Client: The target is a TfoX C-terminal domain-containing protein from Rhodobacterales: MMSAISSIRNLGPAFEAACAKAGIHTAEQVRAIGADATYAALLRAGTQPHFIGYYVLVMGLQDRPWNDCKGAEKIALRARFDAIKAEAFDQGHSEFERLMNQIGVLQPTKKGQRSR

The starting antibody Fv is: VH: DVQLQESGPSLVKPSQTLSLTCSVTGDSVTSNFWSWIRKFPGNRLEYMGYVFSSGYTYYNPSLKSRISITRDTSKNQYYLDLNSVTTEDTATYYCANGALDYWGQGTLVTVSA VL: DIVLTQSPATLSVTPGNSVSLSCRASQSIGKMLHWYQQKSHESPRLLIKFASELVSGIPSRFSGSGSGTDFTLSINSVETEDFGMYFCQQNFGLPRTFGGGTKLEIK

Co-folded model of the target and the binder:
């Protein structure tokens, strides 16, 4: 059974589009991948890191309203978001990818490996 | 149904690189994400990392500087390389799909002089 | 890392009786908790996914419950084939982590 990603609470068409760019097309895939791995995949596929986008996904996967994220839980999720950003966005540009970004080679394209 | 099978050496010397192959049938290594897990003596399981359908990888921070996961789409295989091994890397190594519902049979790798 | 703490470490049971195994997460993971059985010399076998969804082909005497941080695997009327190790595993966070396991053994 395959369900639209927007069937997950809090997630809408913009999130679906971001997932599609990362090769993620169904709610079942998002659940199997998990919160942190899904968000890391979005960052690697070009999504700009925003904490709100992360905790909306987290809350949605837990079937909770996005505004239920507060207090100590929000602090813990911020720490996780920062770690994901450091790995998948800041450092997800490996030394090779970082050099390619400096010369513009890693423009968002959908041809598998990076193209010029 | 998906089938996975590990292959590689059962004995590796300290400071060398442990290299394993996972052969996949029934699914493509490009259509999901693919994992390596290991089980130490004493029944402790450790998730080592994955390669995602896009080719991007994740590595457990405990292994980050030593681990590499790659794939060969033409052979429908993916690989584990673990550098600079010590006796503490002695474990049974498993490949598994992203959902962890299909696992290989596991291969015991002993690190010993 | 999200720590999964399983208890008890060992559970002795007479076949025909029912048991419950506990897994506690160090932070909320919703229902993204999965249960595995591993018998000697075998690969892990997925029993329950997403806390409570019984996997196709797994006997109905297995069930799971819980959400957030506290999770339970229940086996109604244990059979001799059920003895072995049981692990919980979470895929909410990275790294994915496993519990330390519960050994189910014959009393």
């Amino acid at each position: 059974m395959m369900s639209a990603i927007s069937s997950i609470r809090n997630l809408g068409p913009a999130f679906e589009a971001a997932c599609a760019k990362a090769g993620i097309h169904t709610a079942e895939q998002v659940r199997a991948i998990g919160a942190d791995a899904t968000y890391a995949a979005l960052l690697r596929a070009g999504t700009q890191p925003h904490f709100i986008g992360y905790y909306v996904l987290v809350m949605g996967l837990q079937d909770r309203p996005w505004n239920d994220c507060k207090g100590a839980e929000k602090i813990a999720l911020r720490a996780r978001f920062d770690a994901i950003k450091a790995e998948a966005f800041d450092q997800g540009h490996s030394e090779f990818e970082r050099l390619m970004n400096q010369i513009g080679v890693l423009q968002p394209t959908k041809k598998g490996q990076r193209s010029r | 149904d998906v089938q996975l099978q590990e292959s590689g050496p059962s004995l590796v010397k300290p400071s060398q690189t442990l290299s394993l192959t996972c052969s996949v049938t029934g699914d493509s290594v490009t259509s999901n994400f693919w994992s390596w897990i290991r089980k130490f003596p004493g029944n402790r399981l450790e998730y080592m990392g994955y390669v995602f359908s896009s080719g991007y990888t994740y590595y457990n921070p405990s292994l980050k500087s030593r681990i590499s996961i790659t794939r060969d789409t033409s052979k429908n295989q993916y690989y584990l390389d673990l550098n600079s091994v010590t006796t503490e890397d002695t474990a049974t190594y498993y490949c598994a799909n992203g959902a962890l519902d299909y696992w290989g049979q596991g291969t015991l790798v002993t690190v010993s002089a | 890392d999200i720590v999964l703490t399983q208890s008890p470490a060992t559970l002795s049971v007479t076949p025909g009786n029912s048991v419950s195994l506990s897994c506690r997460a160090s932070q909320s993971i919703g229902k993204m908790l999965h249960w595995y059985q591993q018998k000697s010399h075998e690969s892990p076998r997925l029993l329950i996914k997403f806390a409570s969804e019984l996997v196709s082909g797994i006997p109905s005497r297995f069930s799971g419950s819980g959400s957030g941080t506290d999770f339970t695997l229940s086996i109604n009327s244990v059979e001799t084939e059920d003895f072995g190790m049981y692990f919980c595993q979470q895929n909410f966070g990275l790294p994915r982590t496993f519990g330390g396991g519960t050994k189910l053994e014959i009393k």

Where do they meet?

Consultant: At a mostly helical site, where target Ile33, Ala37 and Ala41 offer nonpolar surface alongside charged Asp36, Arg44 and Arg80. Binder residues carry HC or LC for heavy or light chain, each numbered sequentially. Every structure and binding outcome here is computed, not measured.

Client: What happens in the first trial, LC S28D with LC L94I?

Consultant: It is predicted to weaken binding greatly. LC Asp28 loses serine's hydrogen bonds to target Gln62. LC Ile94 still lies against target Asp36 and Ala37, but its backbone bond to Arg80 disappears. Either loss could matter.

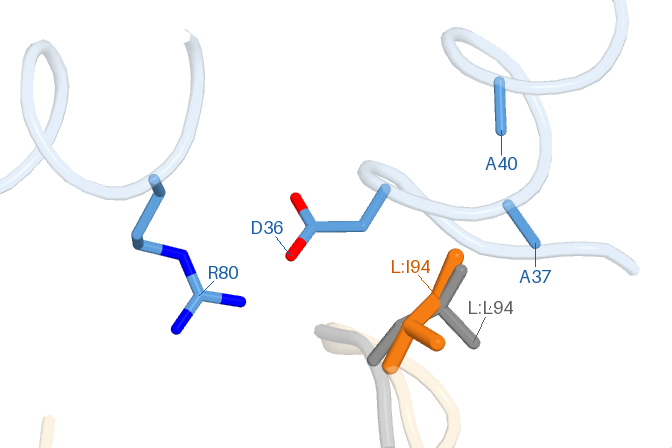
LC L94I near target Asp36, Ala37 and Arg80, with the old side chain gray, the new orange and target residues blue. Each close-up shows one of several predicted models, with close polar atoms joined by dashes; the text goes by what most predictions agree on, which may be fewer bonds.

Client: And HC F52G with LC M32A?

Consultant: That pair is predicted to be deleterious. HC Phe52 covers target Ile24, Ile33 and Ala41, while LC Met32 meets target Arg31, Gly34 and Leu61. Neither small replacement holds a contact, probably leaving nonpolar surface exposed.

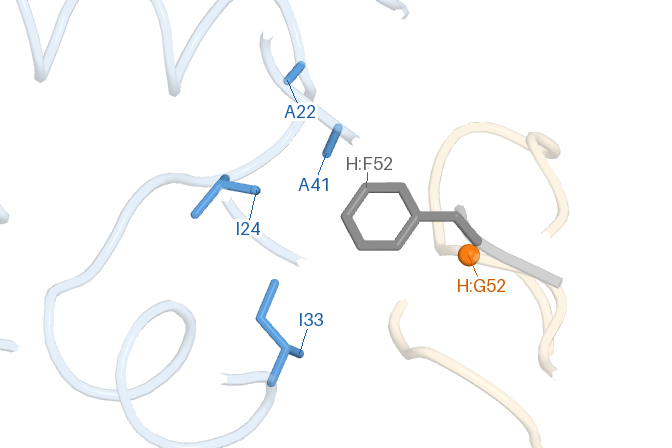
HC F52G beside target Ile24, Ile33 and Ala41.

Client: What about HC F33V and HC Y50P?

Consultant: Binding is predicted to weaken sharply, with no reliable arrangement of the complex. The rings resting on target Ile33 and Ala37 are removed, and proline may also distort the binder's strand.

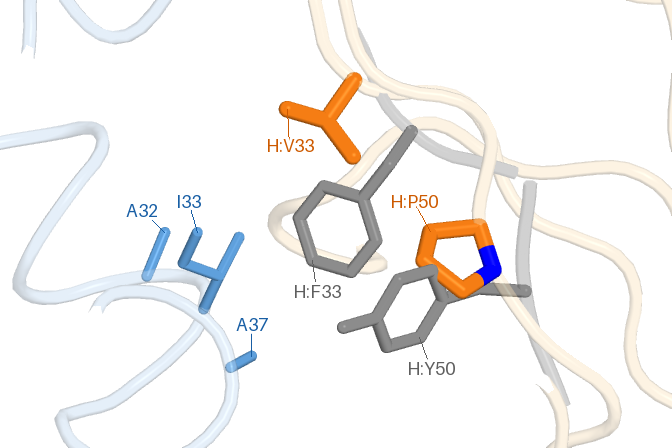
HC F33V and Y50P with target Ile33 and Ala37.

Client: How do LC N91T and LC R96F fare?

Consultant: They are predicted to be strongly deleterious. The original side chains hydrogen-bond to the target backbone from Arg31 to Ile33. Threonine may fall short and a phenyl ring cannot donate such bonds, though this variant's placement is uncertain.

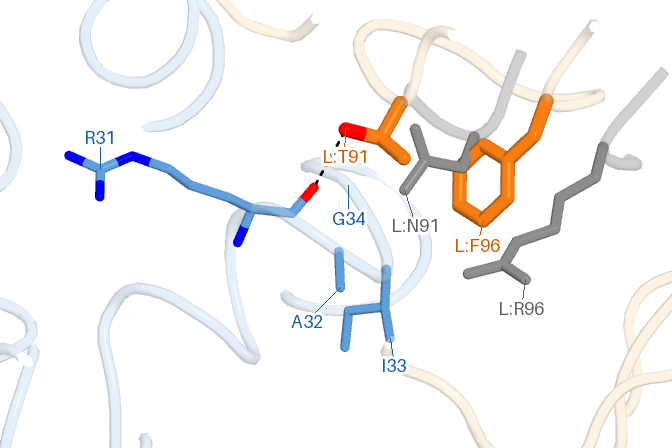
LC N91T and R96F with target Arg31, Ala32 and Ile33.

Client: What of HC F33W with LC M32A?

Consultant: This trial is predicted to strengthen binding and becomes the baseline. HC Trp33 keeps the contact with target Ile33, using a larger ring. LC Ala32 gives up methionine's contacts, the binder shifts, and LC Phe92 reaches target Leu61, while LC Asn91 loses its hydrogen bonds. The overall fit may be better, but neither substitution can be credited alone.

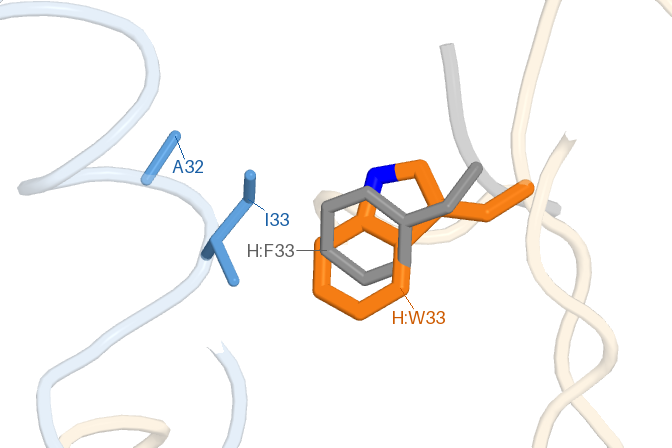
HC F33W beside target Ala32 and Ile33.

Client: From there, HC T30G and LC G93A?

Consultant: They are predicted to weaken binding. HC position 30 has no stable contact either way, and LC position 93 still only grazes target Asp36 and Arg80. The contacts do not explain the decline.

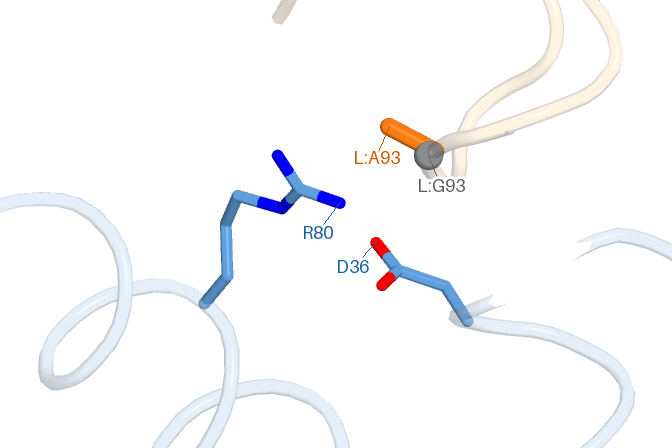
LC G93A near target Asp36 and Arg80.

Client: And HC T30S with HC G55E?

Consultant: The combination is predicted to be highly deleterious, leaving no dependable model of the complex. Neither original residue steadily touches the target, so the cause may be indirect: perhaps the loop needs the backbone freedom of HC Gly55.

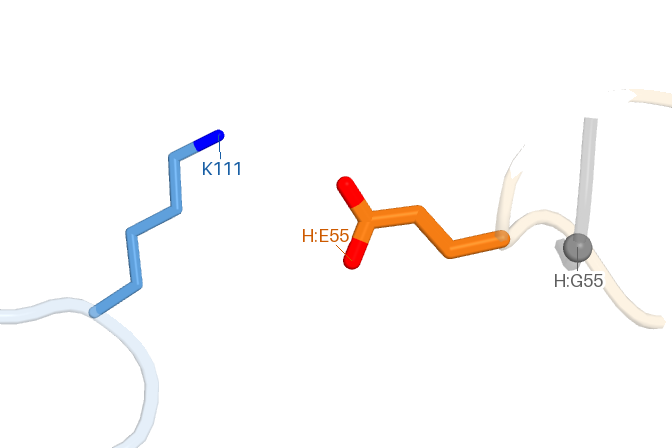
HC G55E with target Lys111.

Client: What do HC F52W and LC F50I do?

Consultant: They are predicted to be neutral, so the baseline stays. HC Trp52 retains target Ile33 and Ala41, adding Ile24 and a bond to the Ala22 backbone. LC Ile50 still meets target Arg31. Hydrogen bonds lost elsewhere, to target Gln62 and Arg80, may offset the gains.

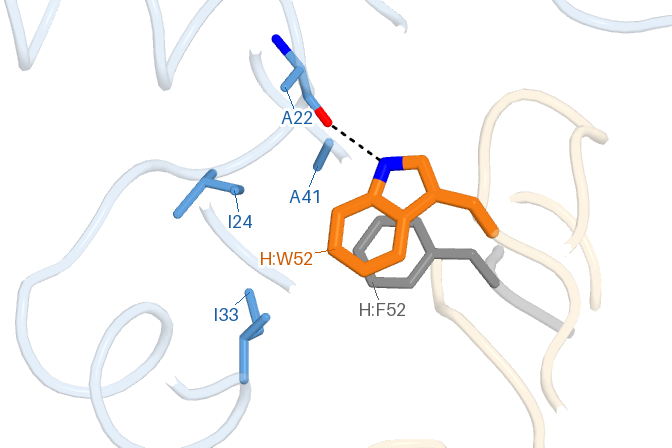
HC F52W among target Ala22, Ile24, Ile33 and Ala41.

Client: How about HC S54E with LC L94V?

Consultant: This is predicted to weaken binding severely. In the baseline, the HC Ser54 backbone bonds to target Lys111, and LC Leu94 sits against target Asp36 and Ala37. Shorter, beta-branched valine may fit poorly, but the variant cannot be placed with confidence.

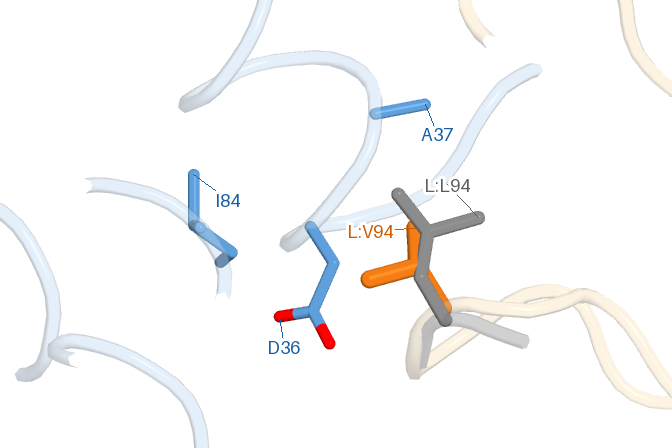
LC L94V near target Asp36, Ala37 and Ile84.

Client: And HC Y50H with HC Y56F?

Consultant: Together they are predicted to be deleterious. HC His50 only brushes target Ala37, which tyrosine covered. HC Phe56 keeps target Arg44 but trades Lys111 for Ala45 as the binder moves. Reduced packing or the missing hydroxyls could be responsible.

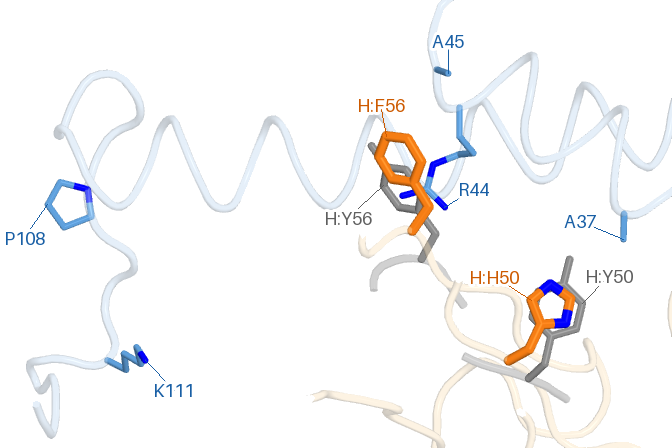
HC Y50H and Y56F with target Ala37, Arg44, Ala45 and Lys111.

Client: What comes of LC Q27E and LC F92Y?

Consultant: Binding is predicted to weaken. LC Glu27 turns a hydrogen bond with target Arg80 into a salt bridge. LC Tyr92 keeps its backbone bonds but leaves target Leu61 and Gln62 for Arg80 in a shifted complex. A new salt bridge evidently need not mean a net gain.

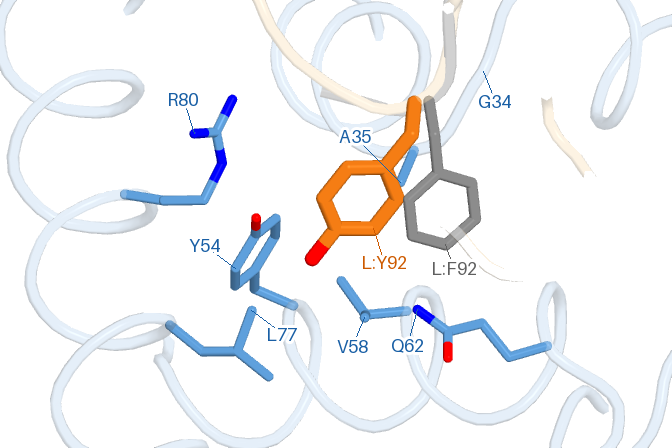
LC F92Y among target Ala35, Val58, Gln62 and Arg80.

Client: And HC W33T with LC I29V?

Consultant: They are predicted to leave binding about unchanged, and are not kept. HC Thr33 loses the packing against target Ile33, and LC Val29 loses a glancing contact with target Gln62. This suggests the large ring is dispensable here.

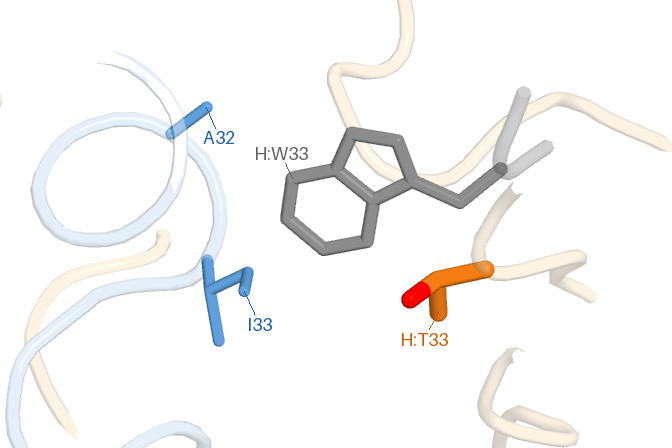
HC W33T beside target Ala32 and Ile33.

Client: What if HC F52G and HC G55E are combined?

Consultant: The result is predicted to be strongly deleterious. HC Gly52 no longer covers target Ile33 and Ala41, HC Glu55 gains no stable contact, and the binder shifts. Lost packing and loop strain may both contribute.

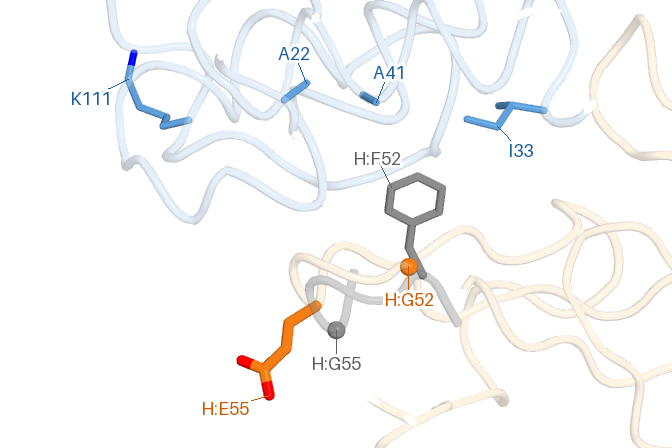
HC F52G and G55E with target Ile33, Ala41 and Lys111.

Client: How does HC Y50G with LC N91E do?

Consultant: It is predicted to weaken binding greatly, and no trustworthy placement emerges. Glycine removes the ring on target Ala37. LC Asn91 lightly touches target Ala32 through Ala35, where backbone carbonyls might repel glutamate.

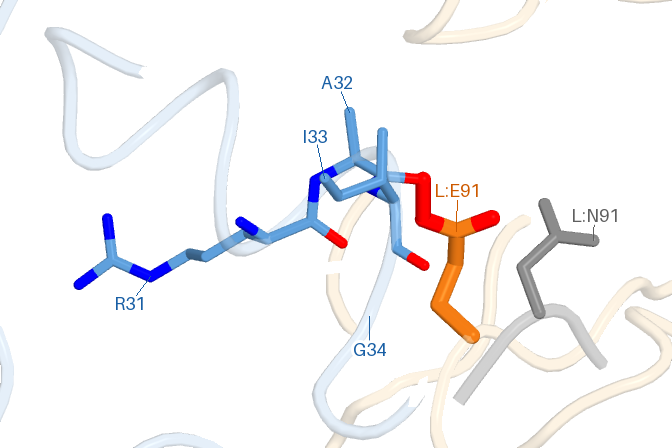
LC N91E beside target Arg31 through Gly34.

Client: And HC S54G with HC Y56T?

Consultant: These substitutions are predicted to be deleterious. Both positions lose target Lys111 as the binder moves, although HC Thr56 still touches target Arg44. Threonine probably covers long side chains less well than tyrosine does.

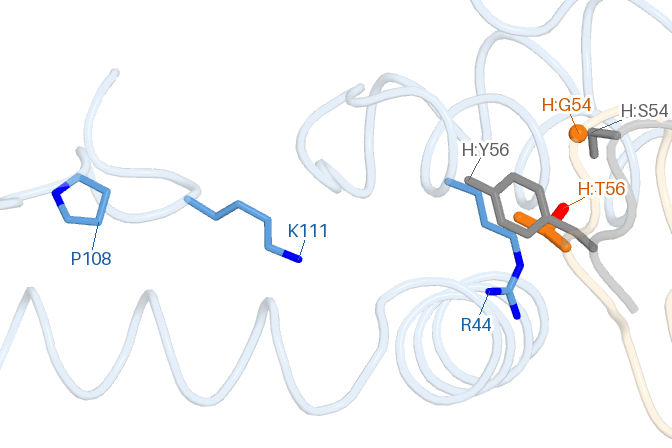
HC S54G and Y56T with target Arg44, Pro108 and Lys111.

Client: What about LC F92D and LC R96Y?

Consultant: They are predicted to be beneficial, and both join the baseline. LC Asp92 gives up phenylalanine's packing but keeps the backbone bonds to target Ala35 and Asp36, adding a salt bridge and a backbone hydrogen bond to Arg80. LC Tyr96 bonds to the target Ile33 backbone, which arginine only skimmed in the previous baseline, and LC Asn91 regains its bonds. Better polar pairing is a plausible cause, though the two effects cannot be separated.

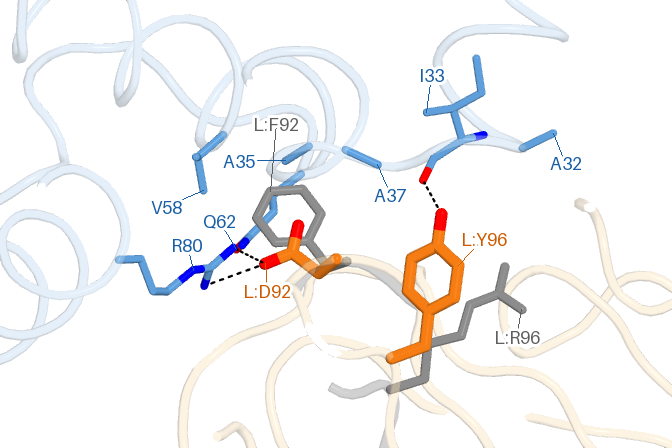
LC F92D and R96Y with target Ile33, Ala35 and Arg80.

Client: And HC W33P with LC L94P?

Consultant: This trial is predicted to weaken binding drastically, with no credible docking. HC Trp33 had rested on target Ala32 and Ile33. Proline restricts both backbones and lacks the amide hydrogen that LC Leu94 probably donates to target Asp36.

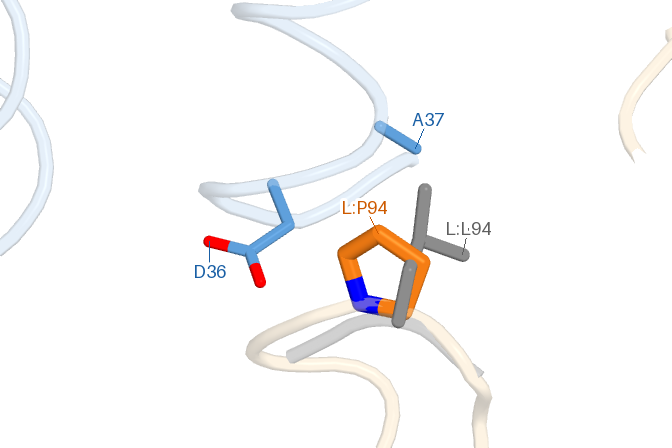
LC L94P laid onto the earlier design's pose, with target Asp36 and Ala37.

Client: Which design is best overall?

Consultant: The one carrying HC F33W with LC M32A, F92D and R96Y, predicted to bind far more strongly than the start: VH: DVQLQESGPSLVKPSQTLSLTCSVTGDSVTSNWWSWIRKFPGNRLEYMGYVFSSGYTYYNPSLKSRISITRDTSKNQYYLDLNSVTTEDTATYYCANGALDYWGQGTLVTVSA VL: DIVLTQSPATLSVTPGNSVSLSCRASQSIGKALHWYQQKSHESPRLLIKFASELVSGIPSRFSGSGSGTDFTLSINSVETEDFGMYFCQQNDGLPYTFGGGTKLEIK

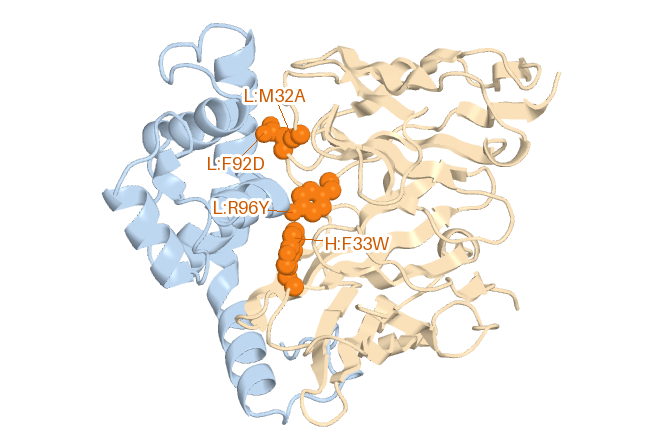
The final complex, target pale blue and binder pale orange, with side chains changed from the start as orange spheres.

Client: So what does this target want from a binder?

Consultant: The predictions favor aromatic heavy-chain packing: HC Tyr50 on target Ala37, HC Phe52 or tryptophan over target Ile33 and Ala41, and HC Tyr56 against target Arg44. HC Trp33 also meets target Ile33, but threonine appears tolerable there.

In the light chain, they favor polar partners: LC Asn91 and Tyr96 for the target backbone from Arg31 to Ile33, LC Asp92 for target Arg80, and LC Ser28 for target Gln62. Leucine suits LC position 94, over target Asp36 and Ala37, while LC position 32 can be small.

They disfavor stripping the rings from HC positions 50, 52 and 56, glutamate at HC 54 or 55, prolines at the interface, and replacing LC Asn91 or Leu94. Because every trial pairs two substitutions, each single-position preference remains an inference.